Biochemist: Which surface does this antibody Fv cover on its target, a DUF6916 family protein from Brevundimonas?

The target is: MKLLAIQDFAAARNQTFDLTMGADTSMPLTLVEVKSLSPTLAPGTMRAPFSLMFRSQSAVVLPQKIYGLRNAVMGALQVFLVPVARDREGIVYQAVFN

The starting binder is: VH: EVQLQQSGPELVQPGASVKISCKTSGYSFTSHTTHWVKQSHGKSLEWIGGIETYNDKTSYKQSFKDKATLTVDKSSSTAYMELNSLTSEDSAVYYCATSDFDYWGQGTLVTVSA VL: DILLTQSPAILSVSPGERVSFSCRASQSIDVSLHWFQQRINGSPRLLIEYVDVRVSGIPSRFSGSGSGTDFTLTINSVESEDIADYYCQQVFSEPYTFGSGTKLEIK

Co-folded model of the target and the binder:
């Protein structure tokens, strides 16, 4: 099994990740920010923490939980999303990978 | 296309203040942190700080905490940096950049006259 | 603050040569290292993020490698348009810091 690295997401910046909402329903998210976080963990962790920001153009604010996402480059992912902002362009969600 | 357009050059007296603008056009202003970077003539780049556009949360390099103030105006997609109590050491080109440092403004030359 | 040491200060090479830029961090920064090009009178231009991810539009002759404390930017075959200053930057922890730069000259 390959661990997802910050480089994988950096290569997918500005791409669409389709969030699965139901059998025939998806919501497109755009990956708009890839940010390294300072590790507080001891050496030997499998991955340094990082933050992703996804933008939805929908007016609907999704509750924070784990969602299935699909992307043409990265395939299928399970991602915990937290809504962190709303503006005229939609909703921004944060995912943190540890 | 994302573009960051900065305000023009400033020639100012010691002790004055200056406020530099950075207007973003293109998609993602509200999804980003705006970073500010100083470059003195012939020297390397120095990160001043950043401001998250959604919540106005700021971070500063310690040496700039009493020198620089970062703000945003979401309605105009414009970030601002105010520099106070200017001295000759503040003469530099100042850049704004997006959160991933992938887009930069053209730079604003600030010259503090003797 | 994390210190980035770039060496050498100046590289002077002929067109078509392979050149490598060194950046060393004062502590491990994992892979949180970016490379920038700055041409005379220009703004910094992000070339490579997170050690080895080439930014869209950057020519394939640019590549990066390393992890932890030692990092390398490589230009496989130098072109005259590559005359510039090159900087590394860590984004591991605030305050973000840049190296002192390496100037590339073409003979």
């Amino acid at each position: 099994m390959k661990l997802l690295a910050i480089q994988d997401f950096a290569a997918a910046r500005n791409q669409t990740f389709d969030l699965t909402m139901g059998a025939d329903t998806s919501m497109p998210l755009t990956l708009v920010e890839v940010k390294s976080l300072s590790p507080t963990l001891a050496p030997g962790t499998m991955r340094a923490p990082f933050s992703l920001m996804f933008r939805s153009q929908s007016a609907v604010v999704l509750p924070q939980k784990i969602y299935g996402l699909r992307n043409a480059v990265m395939g299928a992912l399970q991602v915990f999303l937290v809504p962190v902002a709303r503006d005229r362009e939609g909703i921004v969600y944060q995912a943190v990978f540890n | 296309e994302v573009q960051l357009q900065q305000s023009g050059p400033e020639l100012v007296q010691p002790g004055a203040s200056v406020k530099i603008s950075c207007k973003t056009s293109g998609y993602s202003f509200t999804s980003h942190t705006t970073h500010w970077v100083k470059q003195s003539h012939g020297k390397s780049l120095e990160w001043i700080g950043g401001i998250e556009t959604y919540n106005d949360k700021t971070s500063y390099k310690q040496s700039f905490k009493d020198k620089a103030t970062l703000t945003v105006d979401k309605s105009s997609s414009t970030a601002y940096m105010e520099l106070n109590s200017l001295t000759s050491e503040d003469s530099a080109v100042y850049y704004c950049a997006t959160s991933d440092f992938d887009y930069w403004g053209q730079g604003t030359l600030v010259t503090v006259s003797a | 603050d994390i210190l980035l040491t770039q060496s050498p200060a100046i590289l002077s090479v002929s067109p078509g040569e392979r050149v490598s830029f060194s950046c060393r961090a004062s502590q491990s920064i994992d892979v949180s290292l970016h490379w920038f090009q700055q041409r005379i009178n220009g703004s910094p231009r992000l070339l490579i993020e997170y050690v080895d991810v080439r930014v869209s539009g950057i020519p394939s002759r640019f590549s990066g490698s390393g992890s932890g404390t030692d990092f390398t930017l490589t230009i496989n075959s130098v072109e005259s348009e590559d005359i510039a200053d090159y900087y590394c930057q860590q984004v591991f922890s605030e305050p973000y810091t840049f190296g002192s730069g390496t100037k590339l000259e073409i003979k």

Structural biologist: It spans a helix near the N-terminus, neighbouring strands and adjoining loops. All structures and outcomes here are computed, so experiments might show something different. H: and L: mark the binder's heavy and light chains, and unprefixed residues are the target's. Numbering is sequential along each chain.

Biochemist: The first design swaps H:tyrosine 27 to glutamate, L:glutamate 49 to phenylalanine and L:valine 91 to serine. H:Tyr27 has no lasting contact, L:Glu49 meets Ala10 and salt-bridges Arg13, and L:Val91 grazes Ser36. What would you expect?

Structural biologist: Expect roughly unchanged binding, so the start remains the current lead. L:Phe49 lies against Ala10, Arg13 and Val34, while H:Asp102 takes over the salt bridge, perhaps offsetting the loss.

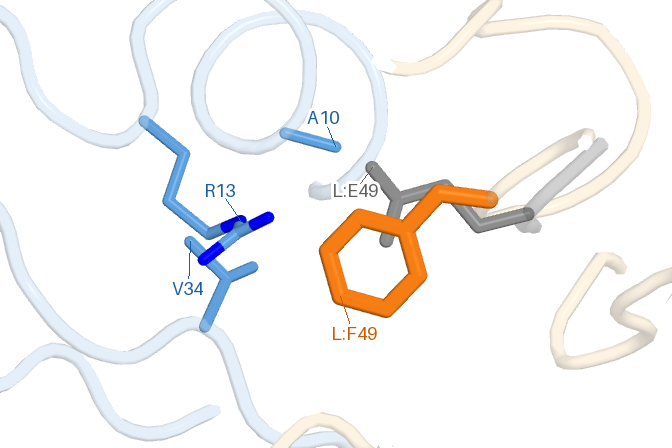
L:glutamate 49 to phenylalanine, with the old side chain gray, the new orange, and target Ala10, Arg13 and Val34 blue. Each close-up shows one of several predicted models, with close polar atoms joined by dashes; the discussion ignores those that don't recur across predictions.

Biochemist: Take H:threonine 30 to arginine, H:serine 31 to lysine and L:tyrosine 50 to serine. H:Thr30 hydrogen-bonds Arg55 and Asp87, and H:Ser31 brushes the strands. L:Tyr50 covers Ile6, Gln7 and Ala10 and bonds to the Val34 and Ser36 backbone. Does this favour binding?

Structural biologist: It strongly disfavours predicted binding, and no reliable pose emerges. Losing the ring could be responsible, as could placing positive charges near Arg55.

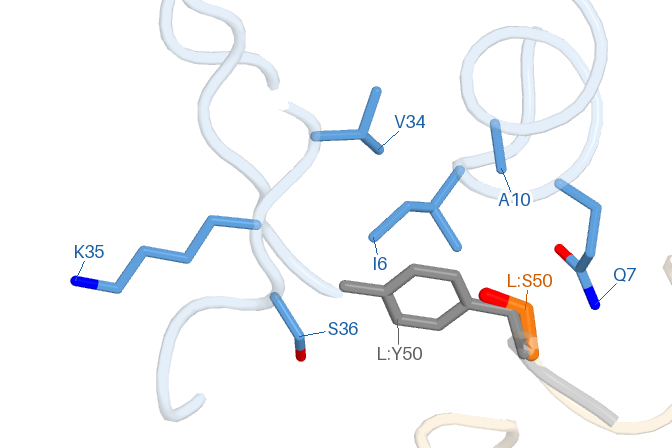
L:tyrosine 50 to serine, overlaid on the earlier pose beside Ile6, Gln7, Val34 and Ser36.

Biochemist: Estimate the effect of L:glutamate 49 to tyrosine, L:tyrosine 50 to serine and L:valine 53 to serine. All the originals touch Ala10, with L:Val53 also covering Gln7 and Ala11.

Structural biologist: It likely impairs binding severely, with no dependable placement predicted. The serines may be too small and polar to cover the helix.

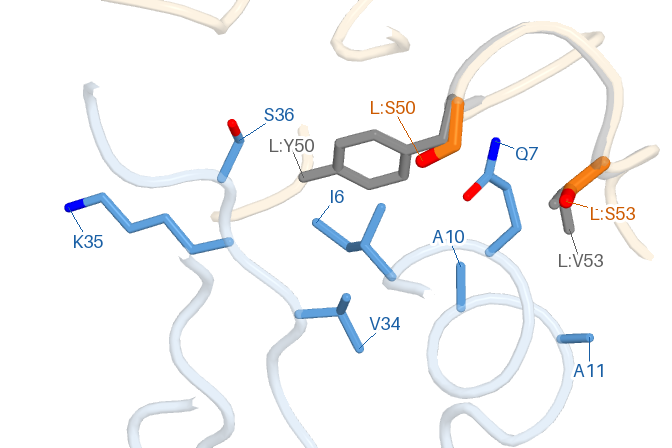
L:tyrosine 50 and L:valine 53 to serine, overlaid on the earlier pose near Gln7, Ala10 and Ala11.

Biochemist: Are H:threonine 30 to glycine, H:tyrosine 54 to phenylalanine and L:serine 32 to histidine likely to strengthen binding? H:Thr30 bonds to Arg55 and Asp87, H:Tyr54 rests on Ala85, and L:Ser32 bonds to Ser36.

Structural biologist: No, they are predicted to weaken it. H:Phe54 and L:His32 keep those partners, but H:Gly30 loses contact and L:Tyr50 lets go of Gln7 and Ser36. Either loss might matter.

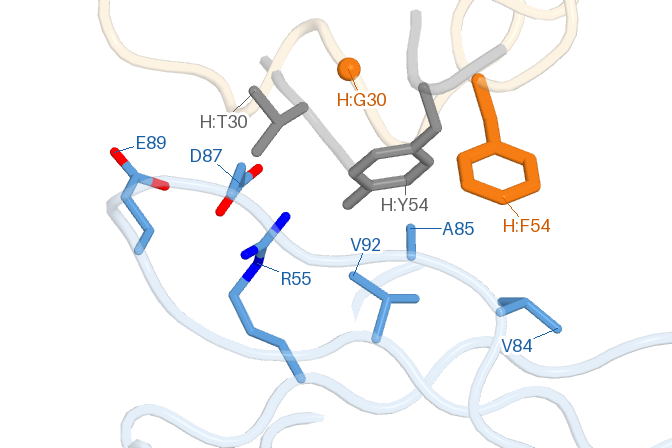
H:tyrosine 54 to phenylalanine and H:threonine 30 to glycine, near Arg55, Ala85 and Asp87.

Biochemist: Consider H:serine 31 to tyrosine, L:valine 31 to glutamine and L:valine 53 to isoleucine. The serine skims Val32, Glu33, Arg55 and Val92, and both binder valines touch Gln7. Stronger or weaker candidate?

Structural biologist: Much weaker, the prediction suggests, and its pose is uncertain. Every replacement is larger, so crowding is plausible.

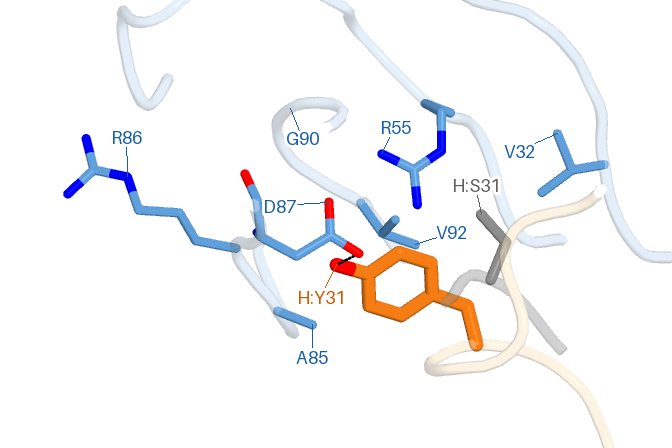
H:serine 31 to tyrosine, near Val32, Arg55, Asp87 and Val92.

Biochemist: How's binding affected by H:serine 31 to alanine, H:aspartate 100 to proline and L:phenylalanine 92 to tyrosine? H:Ser31 makes only glancing contacts. H:Asp100 pairs with Arg13 and bonds to the Val34 backbone, close to Glu33. L:Phe92 rests on Pro39.

Structural biologist: Positively, by prediction, and this becomes the current lead. H:Ala31 nestles against Val92, H:Pro100 meets Arg13, and L:Tyr92 keeps Pro39. H:Asp102 now supplies the salt bridge. Removing an acid beside Glu33 may help, though no swap is isolated.

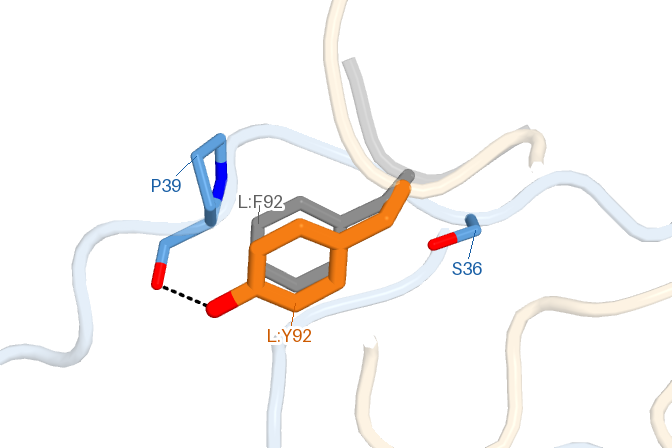
L:phenylalanine 92 to tyrosine, beside Ser36 and Pro39.

Biochemist: From there, what would you expect of H:tyrosine 27 to phenylalanine, H:serine 99 to glycine and L:tyrosine 50 to arginine? H:Tyr27 grazes Glu89, H:Ser99 bonds to Glu33, and L:Tyr50 contacts Ile6 and Ser36.

Structural biologist: Expect far weaker binding, with no trustworthy pose. Arginine may fit poorly against nonpolar Ile6, and glycine has no hydroxyl to offer Glu33.

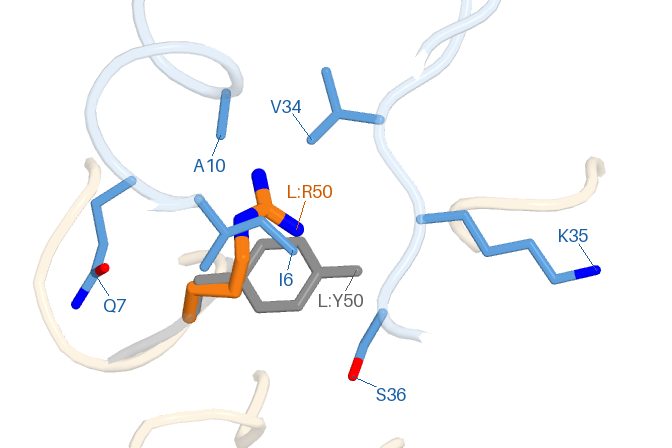
L:tyrosine 50 to arginine, overlaid on the earlier pose near Ile6, Lys35 and Ser36.

Biochemist: Comment on H:serine 28 to glycine, H:threonine 30 to glycine and H:aspartate 102 to leucine. H:Ser28 touches Val32 and bonds to Arg55, H:Thr30 bonds to Asp87, and H:Asp102 pairs with Arg13.

Structural biologist: They disfavour modelled binding. The H:Gly28 backbone bonds to Glu89, but H:Gly30 and H:Leu102 scarcely reach the target. The lost polar interactions probably outweigh that gain.

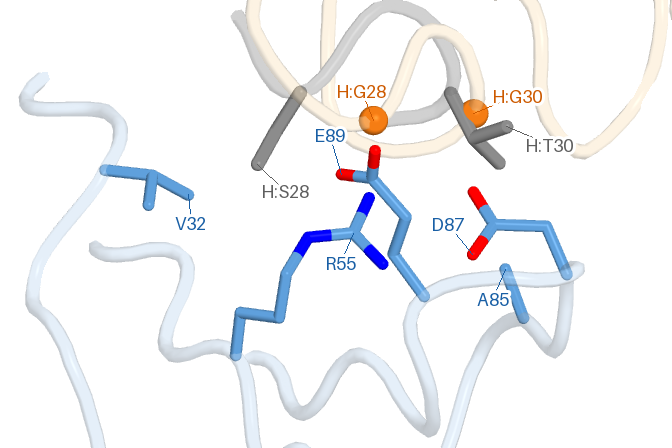
H:serine 28 and H:threonine 30 to glycine, near Val32, Arg55, Asp87 and Glu89.

Biochemist: What's your estimate for H:threonine 30 to histidine, H:histidine 32 to valine and L:valine 31 to serine? H:Thr30 bonds to Asp87, H:His32 touches Glu33 and bonds to the Val32 backbone, and L:Val31 meets Gln7.

Structural biologist: Impaired binding is expected. L:Ser31 bonds to Gln7, but H:His30 only brushes Arg55 and Asp87, and H:Val32 keeps just Glu33. Poorer hydrogen bonding along the strands is a plausible cause.

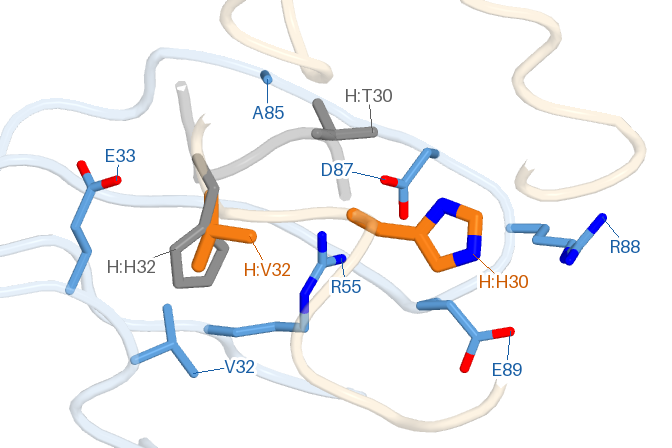
H:threonine 30 to histidine and H:histidine 32 to valine, near Val32, Glu33, Arg55 and Asp87.

Biochemist: Are L:aspartate 30 to glutamate, L:glutamate 49 to tyrosine and L:aspartate 52 to threonine likely to strengthen binding? The aspartates graze Ala48 and Gln7 respectively, while L:Glu49 meets Ala10 and pairs with Arg13.

Structural biologist: Yes, that's the prediction, making this the current lead. L:Glu30, presumably through its extra length, reaches Arg47 and bonds to the Ala48 backbone. L:Tyr49 lies on Ala10 and Arg13, hydrogen-bonding to each, and L:Thr52 bonds to Gln7. Any of these could contribute. L:Tyr49's earlier poor showing may therefore reflect the accompanying serines.

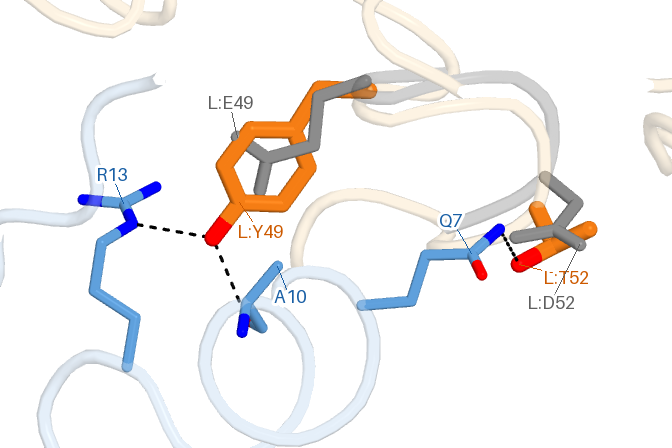
L:glutamate 49 to tyrosine and L:aspartate 52 to threonine, beside Gln7, Ala10 and Arg13.

Biochemist: Now H:threonine 33 to aspartate, H:aspartate 102 to valine, L:tyrosine 49 to valine and L:valine 53 to glutamate. H:Thr33 skims Glu33 and Lys35, H:Asp102 and L:Tyr49 hold Arg13, and L:Val53 covers the helix. Stronger or weaker?

Structural biologist: Far weaker, it seems from the modelling, with no settled pose. The valines probably abandon Arg13, while glutamate would put a charge against nonpolar Ala10 and Ala11.

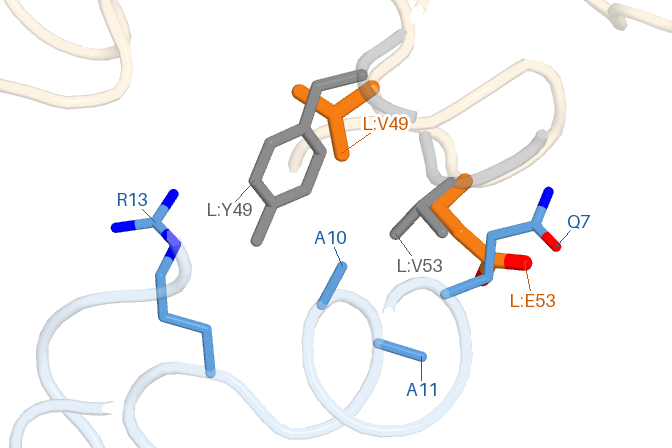
L:valine 53 to glutamate and L:tyrosine 49 to valine, overlaid on the earlier pose near Ala10, Ala11 and Arg13.

Biochemist: How's binding affected by reverting L:glutamate 30 to aspartate, L:tyrosine 49 to glutamate and L:tyrosine 92 to phenylalanine? L:Glu30 contacts Arg47 and Ala48, L:Tyr49 holds Ala10 and Arg13, and L:Tyr92 covers Pro39 and Ala48.

Structural biologist: Negatively, as computed. L:Phe92 keeps its contacts and L:Glu49 regains its salt bridge, but L:Asp30 hardly reaches the loop. Hydrogen bonds to Ala48, Ala10 and Gln7 disappear, which may explain the decline.

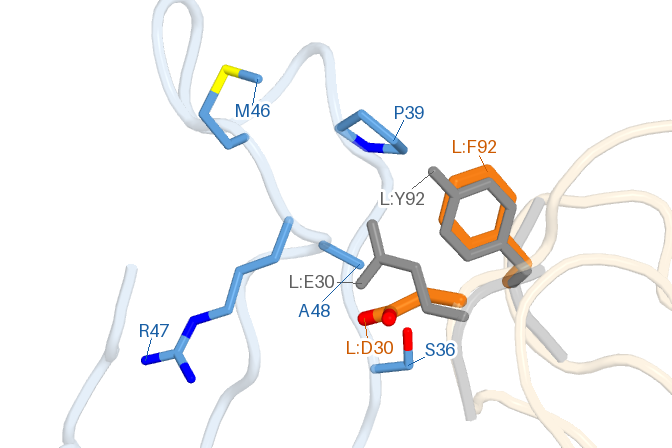
L:tyrosine 92 to phenylalanine and L:glutamate 30 to aspartate, near Pro39, Arg47 and Ala48.

Biochemist: What would you expect from H:tyrosine 27 to glycine, H:threonine 53 to isoleucine, H:threonine 58 to alanine and L:isoleucine 29 to valine? None consistently touches the target.

Structural biologist: Expect stronger binding, probably, so this becomes the current lead. H:Gly27 grazes Glu89 and the others stay clear. H:Ser28 settles against Val32, and H:His32 shifts its hydrogen bond from Val32 to Glu33. These contacts don't really explain the gain.

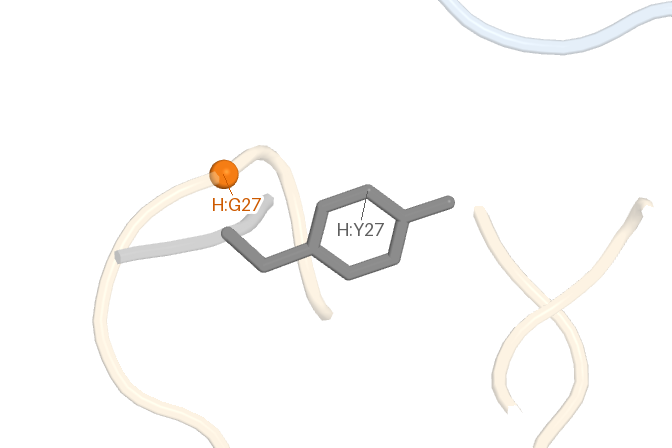
H:tyrosine 27 to glycine, with no target residue near enough to draw.

Biochemist: Do H:serine 99 to proline, L:threonine 52 to valine and L:tyrosine 96 to glutamate favour binding? H:Ser99 bonds to Glu33, L:Thr52 bonds to Gln7, and L:Tyr96 brushes Lys35.

Structural biologist: They heavily disfavour predicted binding. H:Pro99 and L:Val52 touch the same partners without hydrogen bonding, and L:Glu96 makes no lasting contact. The missing hydroxyls may be the cost, though proline could also strain the loop.

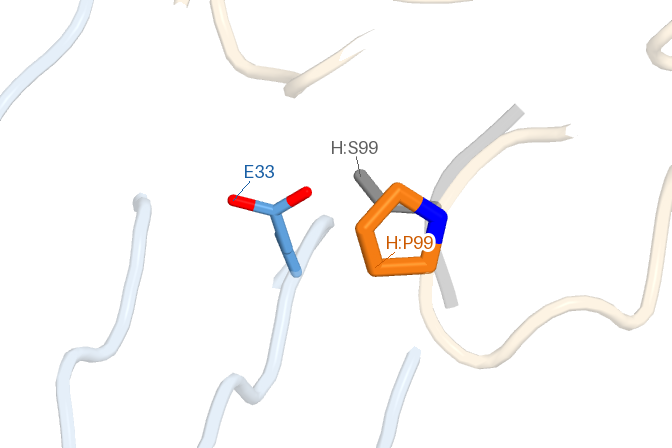
H:serine 99 to proline, beside Glu33.

Biochemist: Estimate the effect of H:proline 100 to arginine, H:aspartate 102 to proline and L:threonine 52 to isoleucine. The heavy-chain pair engage Arg13, and L:Thr52 bonds to Gln7.

Structural biologist: It likely impairs binding greatly, and no convincing arrangement is predicted. Arg13 would lose its acidic partner and face another arginine, which suggests repulsion.

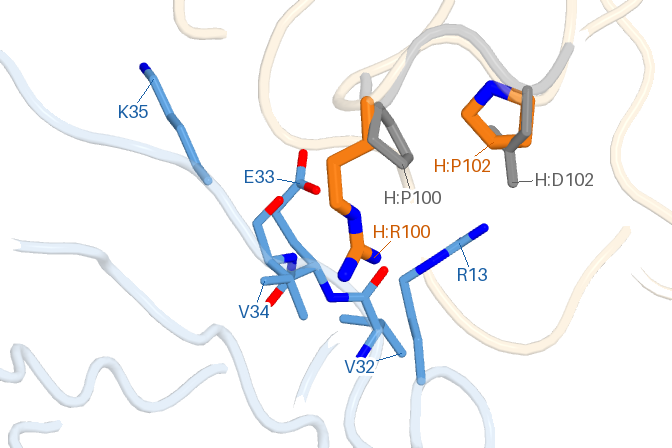
H:proline 100 to arginine and H:aspartate 102 to proline, overlaid on the earlier pose near Arg13 and Glu33.

Biochemist: Are H:serine 99 to aspartate, H:proline 100 to glutamine and L:tyrosine 49 to glutamate likely to strengthen binding? H:Ser99 bonds to Glu33, H:Pro100 meets Arg13, and L:Tyr49 holds Ala10 and Arg13.

Structural biologist: No, they are predicted to weaken it sharply. H:Asp99 pairs with Lys35, H:Gln100 bonds to the Val34 backbone, and L:Glu49 pairs with Arg13. However, H:Asp99 sits near the like-charged Glu33, and heavy-chain packing on Val32 and Val92 is lost. Those costs apparently outweigh the new salt bridges.

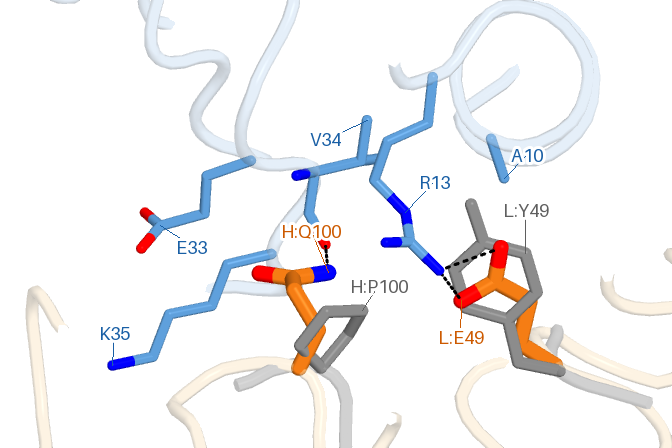
H:proline 100 to glutamine and L:tyrosine 49 to glutamate, near Ala10, Arg13, Glu33 and Val34.

Biochemist: Which design comes out best overall?

Structural biologist: The current lead, predicted to be far better than the start, with a confidently modelled interface. It combines H:Ala31, H:Pro100 and L:Tyr92 with L:Glu30, L:Tyr49 and L:Thr52, then adds H:Gly27, H:Ile53, H:Ala58 and L:Val29.

Its sequence is: VH: EVQLQQSGPELVQPGASVKISCKTSGGSFTAHTTHWVKQSHGKSLEWIGGIEIYNDKASYKQSFKDKATLTVDKSSSTAYMELNSLTSEDSAVYYCATSPFDYWGQGTLVTVSA VL: DILLTQSPAILSVSPGERVSFSCRASQSVEVSLHWFQQRINGSPRLLIYYVTVRVSGIPSRFSGSGSGTDFTLTINSVESEDIADYYCQQVYSEPYTFGSGTKLEIK

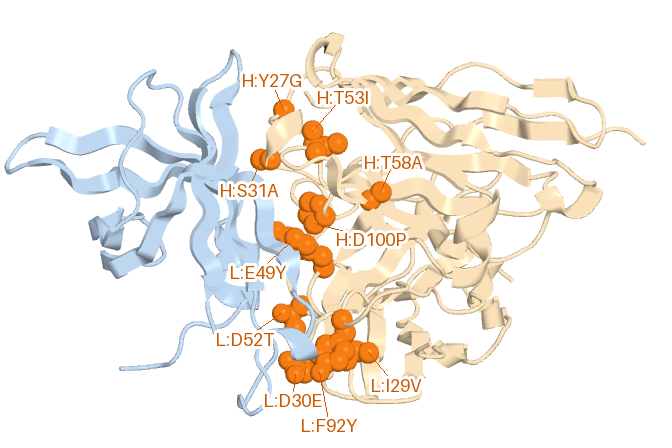
The final complex, with the target pale blue, the binder pale orange and side chains differing from the start as orange spheres.

Biochemist: So what does this target want from a binder?

Structural biologist: The swaps come in groups, so individual preferences are inferences. Along the helix, the predictions favour the rings and hydroxyls of L:Tyr49 and L:Tyr50, compact nonpolar L:Val53, and a partner for Gln7 such as L:Thr52. In the loops, they favour L:Glu30 reaching Ala48, and acidic H:Asp102 with neutral H:Pro100 at Arg13. Across the strands, they favour small H:Ala31 amid the hydrogen-bonding H:Ser28, H:Thr30, H:His32 and H:Ser99. They argue against replacing L:Tyr50, adding bulk at H:Ala31, stripping those hydrogen bonds, or putting like charges beside Glu33, Arg13 or Arg55.